A phenylalanine on a β-strand, with a leucine on another strand close by, marked the hydrophobic part of the site studied on the tail fiber protein of Menderavirus. The starting design was a helical minibinder of 84 residues. All structures were computed, and every effect on binding reflects how a predictive model judged the interface, not a measurement.

Target (possibly one domain of the protein): MPIIPVEGYGDMFRAVYDTDDNGVVDRVDKVLISEVENLQETLDSISSPGDKNIITRKAATNLSALKIVSEGINGVSPLNPQLAVDAMGLVGITLESGYPGQEIKIQAGGSLEDPFWNWSQGLIFAGPNGTLTQTPPTTGWEIVVGFSPKPTQINLQFDEPILLA

Starting design: SIEENIVLRSNKLLREAHQIAEGALKAEVIRLRLRFGRANTLQQWLDTLQEVLRAIEGDPQLAEIARQIRQEIRAAEEELARRQ

A model of the two together, with the target as the first chain:
């Protein structure tokens, strides 16, 4: 059985994507993450918007469901959009509560629903302490979480954070 | 949806305009960005984009952003027309 040449493919992708020197490269110091994120967005555009991207991470703190989390040394914790390290470390939205050290499910893309939500149609932003909000931020980092097409739903589409100054 | 994609792409363009704009133009772009972020109908998003375009179209540093905003305005107008 021939080996699939996907591994050699990585150099070609890196060369193409590494020419972007925008804030993602400068801030994360990880060009490969940017290229993976671009590929994921391309796959999402081919798939229906409802395809979910669910991953597992350790909780660094006690966490509630439906919170925006960012990656840290001890796992994920509620994202603080006033901090660059949090904005650049965004992972996704928790799907369940958890204790420190517990692995919990996090959704990083696709349609996310909750029957108790009552959103207006429009953009969703990151608020303080991992909250979701439709109030656009005026300080810190603007982080778009996605778009709500109806009251109980958010279509997740994490965009690159921008520092508001 | 078509509306959702217009809004997401447009918001990215407005963030880029914010980063480039200077002086009084930057203040106006910030105000319009906040109005865009609070909007909840396609007509409101379209009206805001038209105002942004008028503000930036004379600035050569924003010419490519203006061109792309025109594309989103046309897409929004087409979608609104289709709904009738």

The first mutant changed the binder's asparagine 40 to aspartate and tryptophan 45 to tyrosine, and was predicted to bind far worse than the starting design. Asn40, in a loop, had made a backbone hydrogen bond to target Gln121, while Trp45, on helix 3, had rested against target Gln121, Gly122 and Phe147. The mutant had no reliable pose, and either the added charge or the smaller ring could have been responsible.

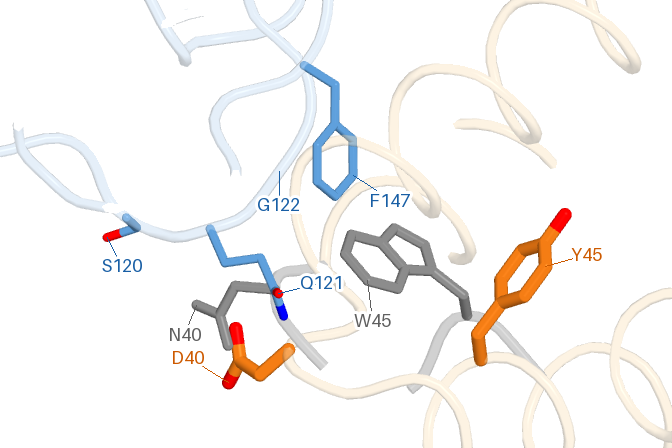
Asparagine 40 to aspartate and tryptophan 45 to tyrosine, overlaid on the earlier pose near target Gln121 and Phe147, with old side chains gray, new ones orange and target residues blue. These views use one predicted model apiece and draw its polar contacts as dashes; the text follows the consensus of the predictions, so the two can differ.

Changing glutamate 4 to arginine and valine 7 to threonine, both on helix 1, was predicted to be strongly deleterious. Both original residues had touched target Phe147; Glu4 had also hydrogen-bonded to target Asn155, and Val7 had contacted target Leu123. The charge reversal and the hydroxyl beside hydrophobic groups were both plausible reasons that no dependable pose emerged.

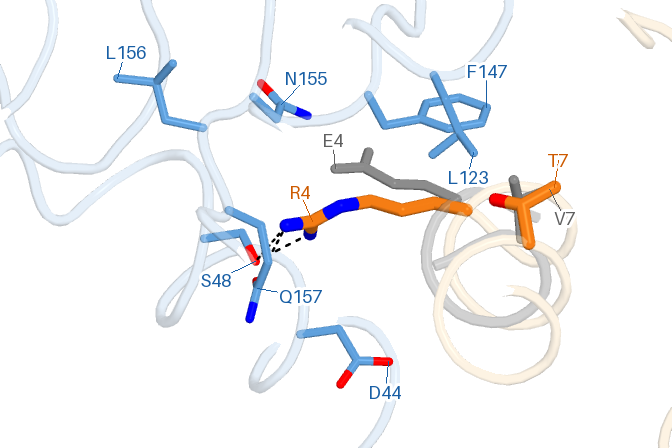
Glutamate 4 to arginine and valine 7 to threonine, with target Leu123, Phe147 and Asn155.

With lysine 12 to arginine on helix 1 and isoleucine 30 to tryptophan on helix 2, predicted affinity was lower. Lys12 had only grazed target Asp159, and neither new residue touched the target consistently. The pose shifted and binder Gln19 left target Ile162, suggesting an indirect effect.

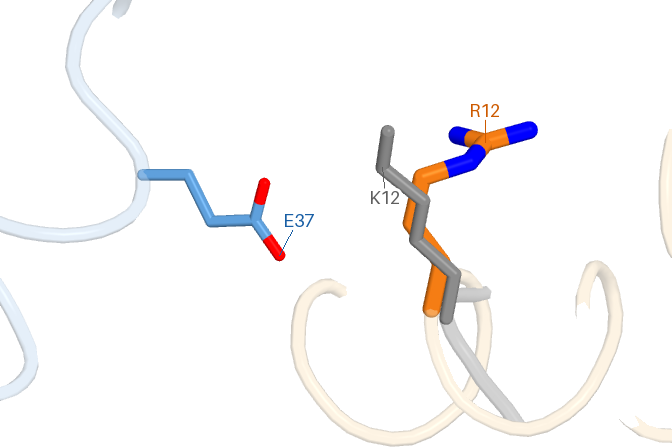
Lysine 12 to arginine, with target Glu37 and the old binder overlaid on the new pose.

Leucine 34 to phenylalanine, on helix 2, was expected to hurt badly. The leucine had lain against Thr138 in a target loop, and the mutant could not be placed with confidence. A rigid ring may have been too bulky there.

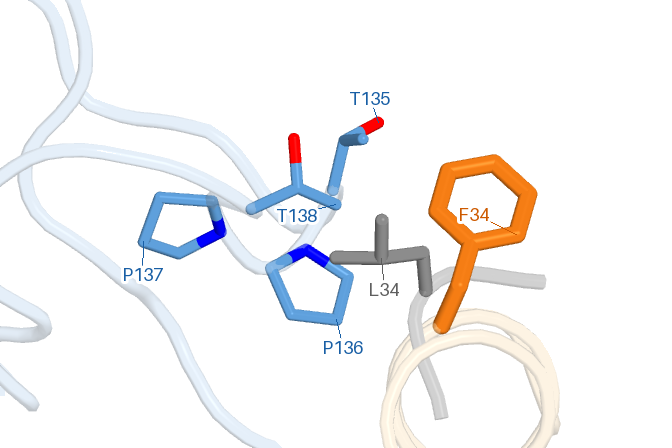
Leucine 34 to phenylalanine beside target Thr135, Pro136, Pro137 and Thr138.

The mutant carrying arginine 15 to isoleucine came out far behind in the prediction. From helix 1, the arginine had contacted target Glu142 and Ile162, formed a salt bridge with Asp159 and hydrogen-bonded to the Glu160 backbone. A short hydrocarbon cannot supply charge or hydrogen bonds to this acidic patch, which probably explained the lack of a credible pose.

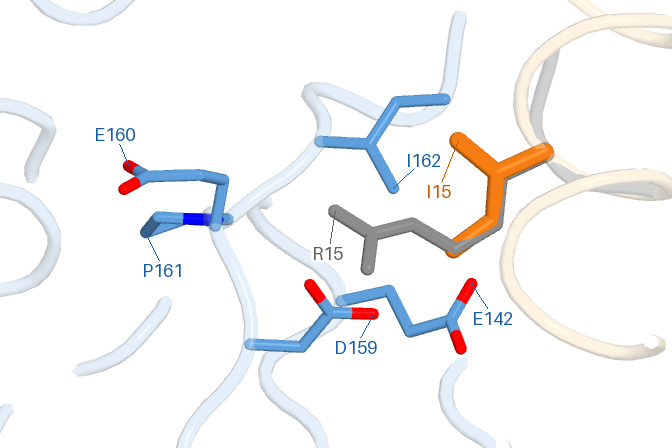
Arginine 15 to isoleucine, overlaid on the earlier pose near target Glu142, Asp159, Glu160 and Ile162.

Leucine 8 to methionine, on helix 1, was predicted to bind better, and this mutant became the running best. Leucine had contacted only target Gln157, whereas the longer, flexible methionine also reached Gly146 and Phe147. The wider coverage apparently outweighed the loss of the salt bridge between binder Arg15 and target Asp159.

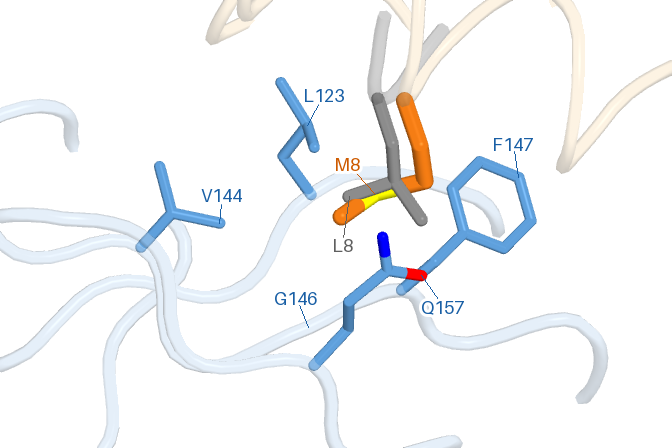
Leucine 8 to methionine, with target Gly146, Phe147 and Gln157.

On the Met8 background, phenylalanine 36 to asparagine with alanine 39 to serine gave a much lower predicted affinity. Phe36, on helix 2, had covered target Leu123, while the loop residue Ala39 had brushed target Gln121 and Gly122. No convincing pose remained. Loss of the aromatic contact was a likely cause, though the serine was not tested separately.

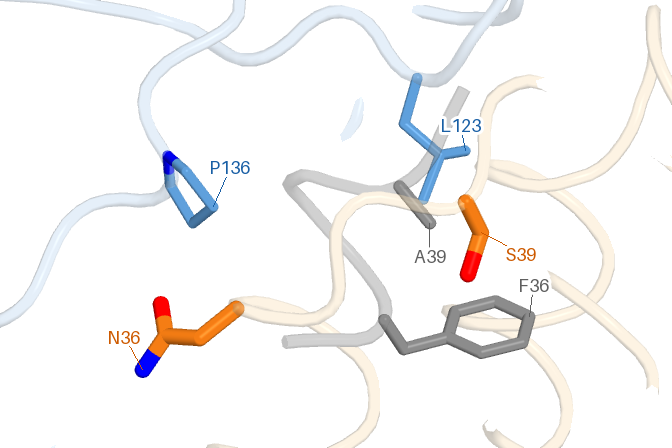
Phenylalanine 36 to asparagine and alanine 39 to serine, overlaid on the earlier pose near target Leu123 and Pro136.

Glutamate 4 to aspartate, combined with alanine 39 to lysine, was predicted to bind far worse than the running best, and the placement became uncertain. The shorter acid may have fallen short of target Phe147 and Asn155, or the long, charged lysine may have disturbed the binder loop beside target Gln121.

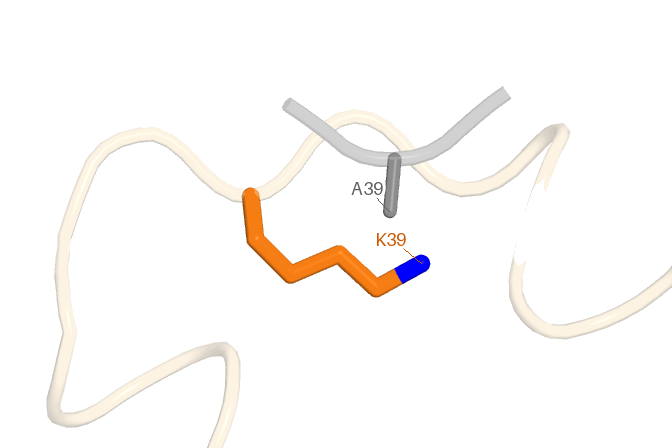
Alanine 39 to lysine, overlaid on the earlier pose, with no target residue near enough to be drawn.

Asparagine 40 to serine alone was predicted to be highly deleterious, leaving no trustworthy pose. The hydrogen bond to target Gln121 had involved backbone, so the contacts did not readily explain this. Asparagine may have supported the shape of the binder loop.

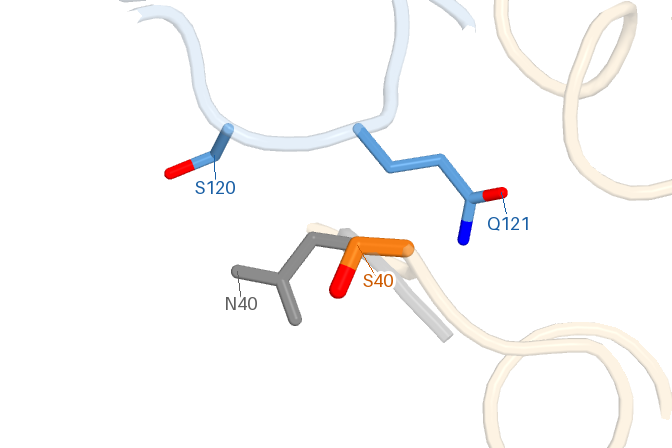
Asparagine 40 to serine, overlaid on the earlier pose near target Ser120 and Gln121.

Asparagine 11 to tyrosine with leucine 34 to isoleucine came out ahead in the prediction, and both mutations joined Met8 in the running best. On helix 1, Asn11 had touched only target Leu123. Tyrosine spread across Leu123, Phe125, Glu142 and Val144 and hydrogen-bonded to Glu142, suiting a hydrophobic patch with an acidic rim. Ile34 merely skimmed target Pro136 and Thr138. Binder Met8 also gained target Leu123, and binder Arg15 gained target Val144 and a hydrogen bond to the Glu142 backbone. The contacts pointed to tyrosine, but neither mutation was tested alone.

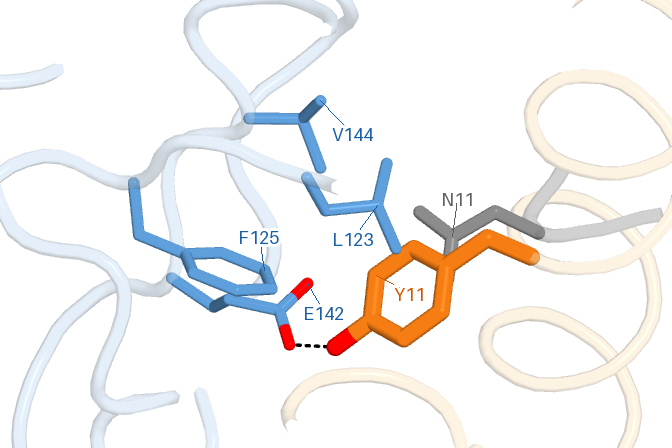
Asparagine 11 to tyrosine, with target Leu123, Phe125, Glu142 and Val144.

Tryptophan 45 to leucine was expected to hurt severely. Leucine kept no stable hold on target Gln121, Gly122 or Phe147. Binder Met8, Phe36 and Asn40 also lost their contacts with target Phe147, Leu123 and Gln121, respectively. The broad indole, well suited to lying over a glycine, thus appeared to seat the surrounding interface.

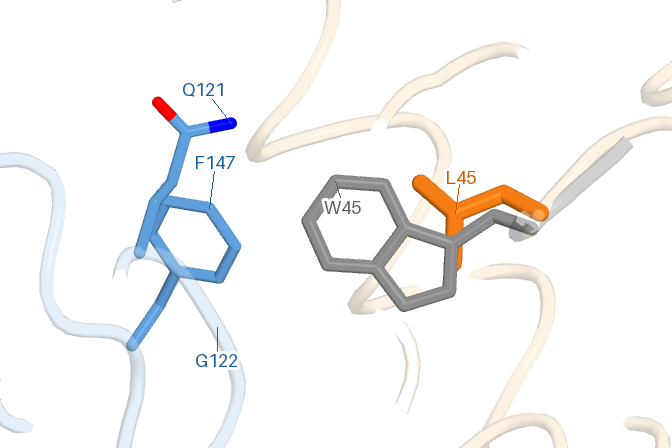
Tryptophan 45 to leucine, with target Gln121, Gly122 and Phe147.

Glutamate 3 to lysine, on helix 1, was predicted to be neutral and was not kept. Lysine also hydrogen-bonded to target Gln121 and leaned against it, while binder Met8 lost target Leu123. A glutamine amide both donates and accepts hydrogen bonds, which may explain why either charge served.

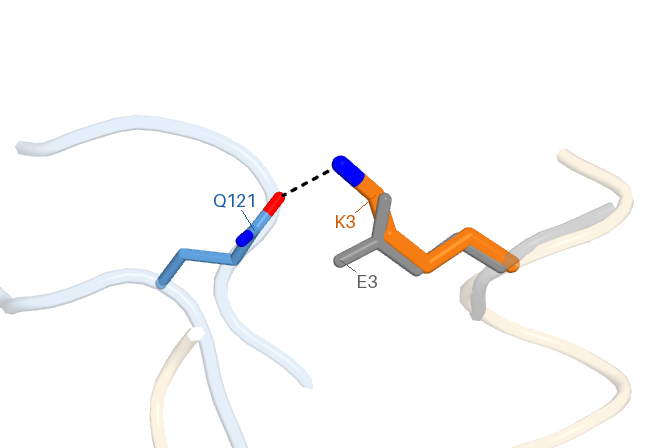
Glutamate 3 to lysine beside target Gln121.

Predicted affinity was about the same after glutamate 4 to methionine, so glutamate stayed. Methionine contacted target Phe147, Asn155 and Gln157 but gave up the hydrogen bonds to the latter two. Binder Met8 traded target Leu123 and Phe147 for Val144, which binder Arg15 lost. Packing by a long, unbranched side chain seemed able to stand in for the polar contacts.

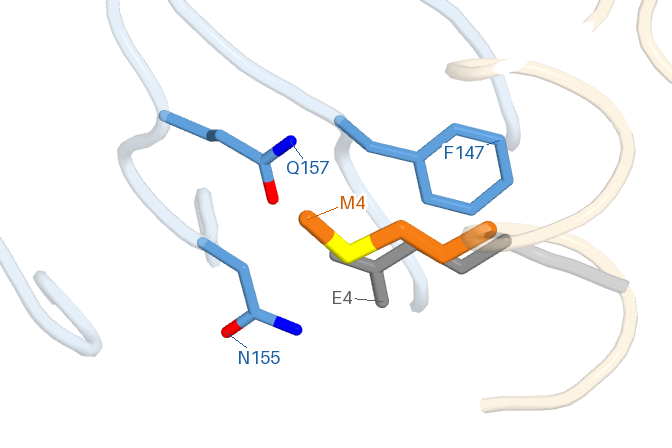
Glutamate 4 to methionine, with target Phe147, Asn155 and Gln157 and the old binder overlaid on the new pose.

Lysine 12 to asparagine with arginine 15 to histidine fell far behind in the prediction. Position 12 remained at the fringe of target Asp159. Histidine hydrogen-bonded to target Glu142 and touched Ile162, but lacked the salt bridges to Glu142 and Asp159 and the backbone hydrogen bonds that arginine made in the running best. Binder Met8 and Phe36 lost hydrophobic contacts too. As with isoleucine, missing reach and charge offered the likeliest explanation.

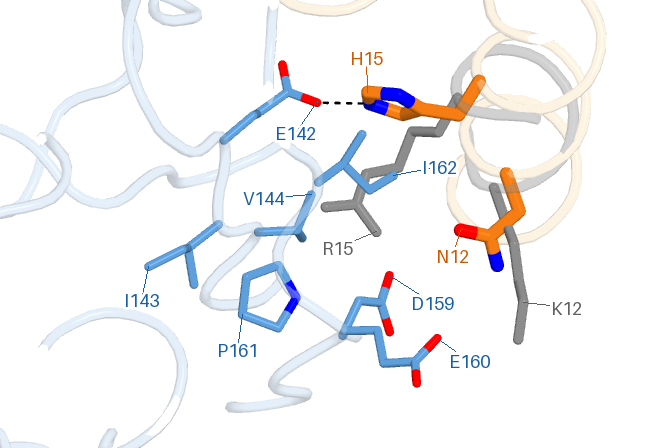
Arginine 15 to histidine and lysine 12 to asparagine, with target Glu142, Asp159, Glu160 and Ile162.

Glutamate 4 to tyrosine with valine 7 to proline was predicted to bind worse. Both new residues touched target Phe147, but position 4 lost target Asn155 and Gln157, and position 7 lost target Leu123. Proline may also have strained helix 1, although the two effects could not be separated.

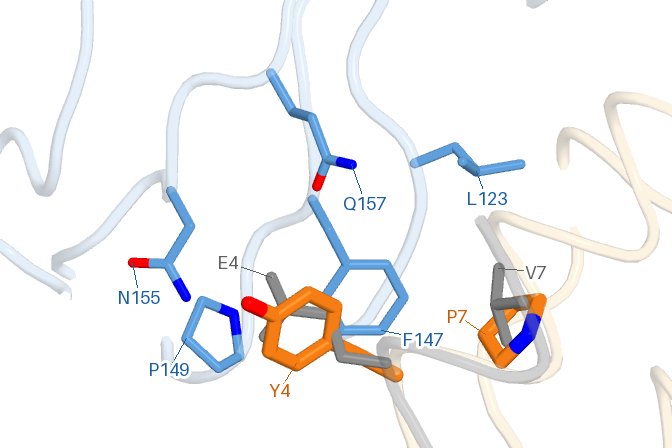
Glutamate 4 to tyrosine and valine 7 to proline, with target Leu123, Phe147, Asn155 and Gln157.

Reverting methionine 8 to leucine left predicted affinity essentially unchanged, and methionine was retained. Leucine kept target Gln157 but lost Leu123, Gly146 and Phe147, while binder Arg33 gained a hydrogen bond to the target Pro137 backbone. Methionine's earlier advantage therefore seemed to depend on context, perhaps mattering less once Tyr11 and Ile34 were present.

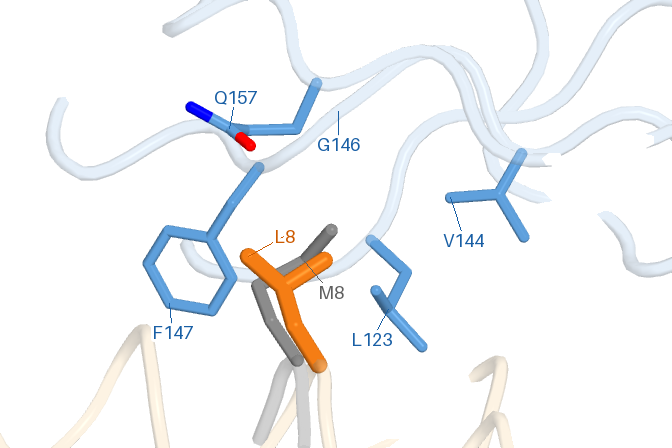
Methionine 8 to leucine, with target Leu123, Gly146, Phe147 and Gln157.

The best design overall carried leucine 8 to methionine, asparagine 11 to tyrosine and leucine 34 to isoleucine. It was predicted to bind far better than the starting design, with a confidently modelled interface.

Final design: SIEENIVMRSYKLLREAHQIAEGALKAEVIRLRIRFGRANTLQQWLDTLQEVLRAIEGDPQLAEIARQIRQEIRAAEEELARRQ

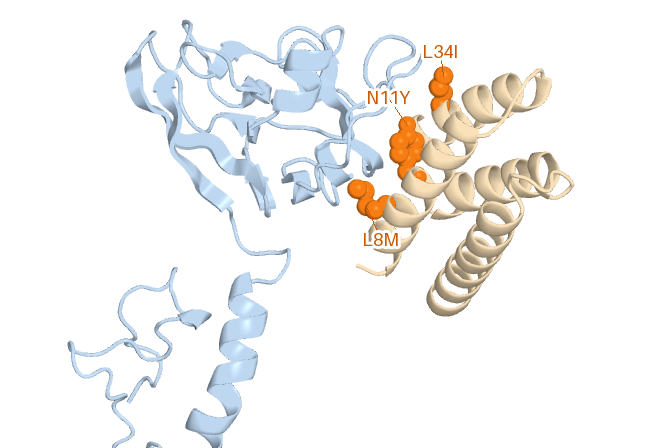
The final complex, with the target pale blue, the binder pale orange and side chains that differ from the start as orange spheres.

The predictions favored a binder that covered the target's strands around Leu123 and Phe147 while meeting its acidic residues with a long cation. The clearest requirements on the binder were tryptophan at 45 over target Gly122 and Phe147, arginine at 15 between target Glu142 and Asp159, and asparagine at 40 in the loop beside target Gln121. Paired mutations supported, less directly, tyrosine at 11 and hydrophobic side chains at 7 and 36. Methionine at 8 helped in one background and matched leucine in another, position 4 accepted glutamate or methionine, and position 3 accepted either charge. The predictions argued against smaller residues at 45, shorter or uncharged ones at 15, serine at 40 and phenylalanine at 34, and, more tentatively, against polar residues at 7 or 36 and proline within helix 1.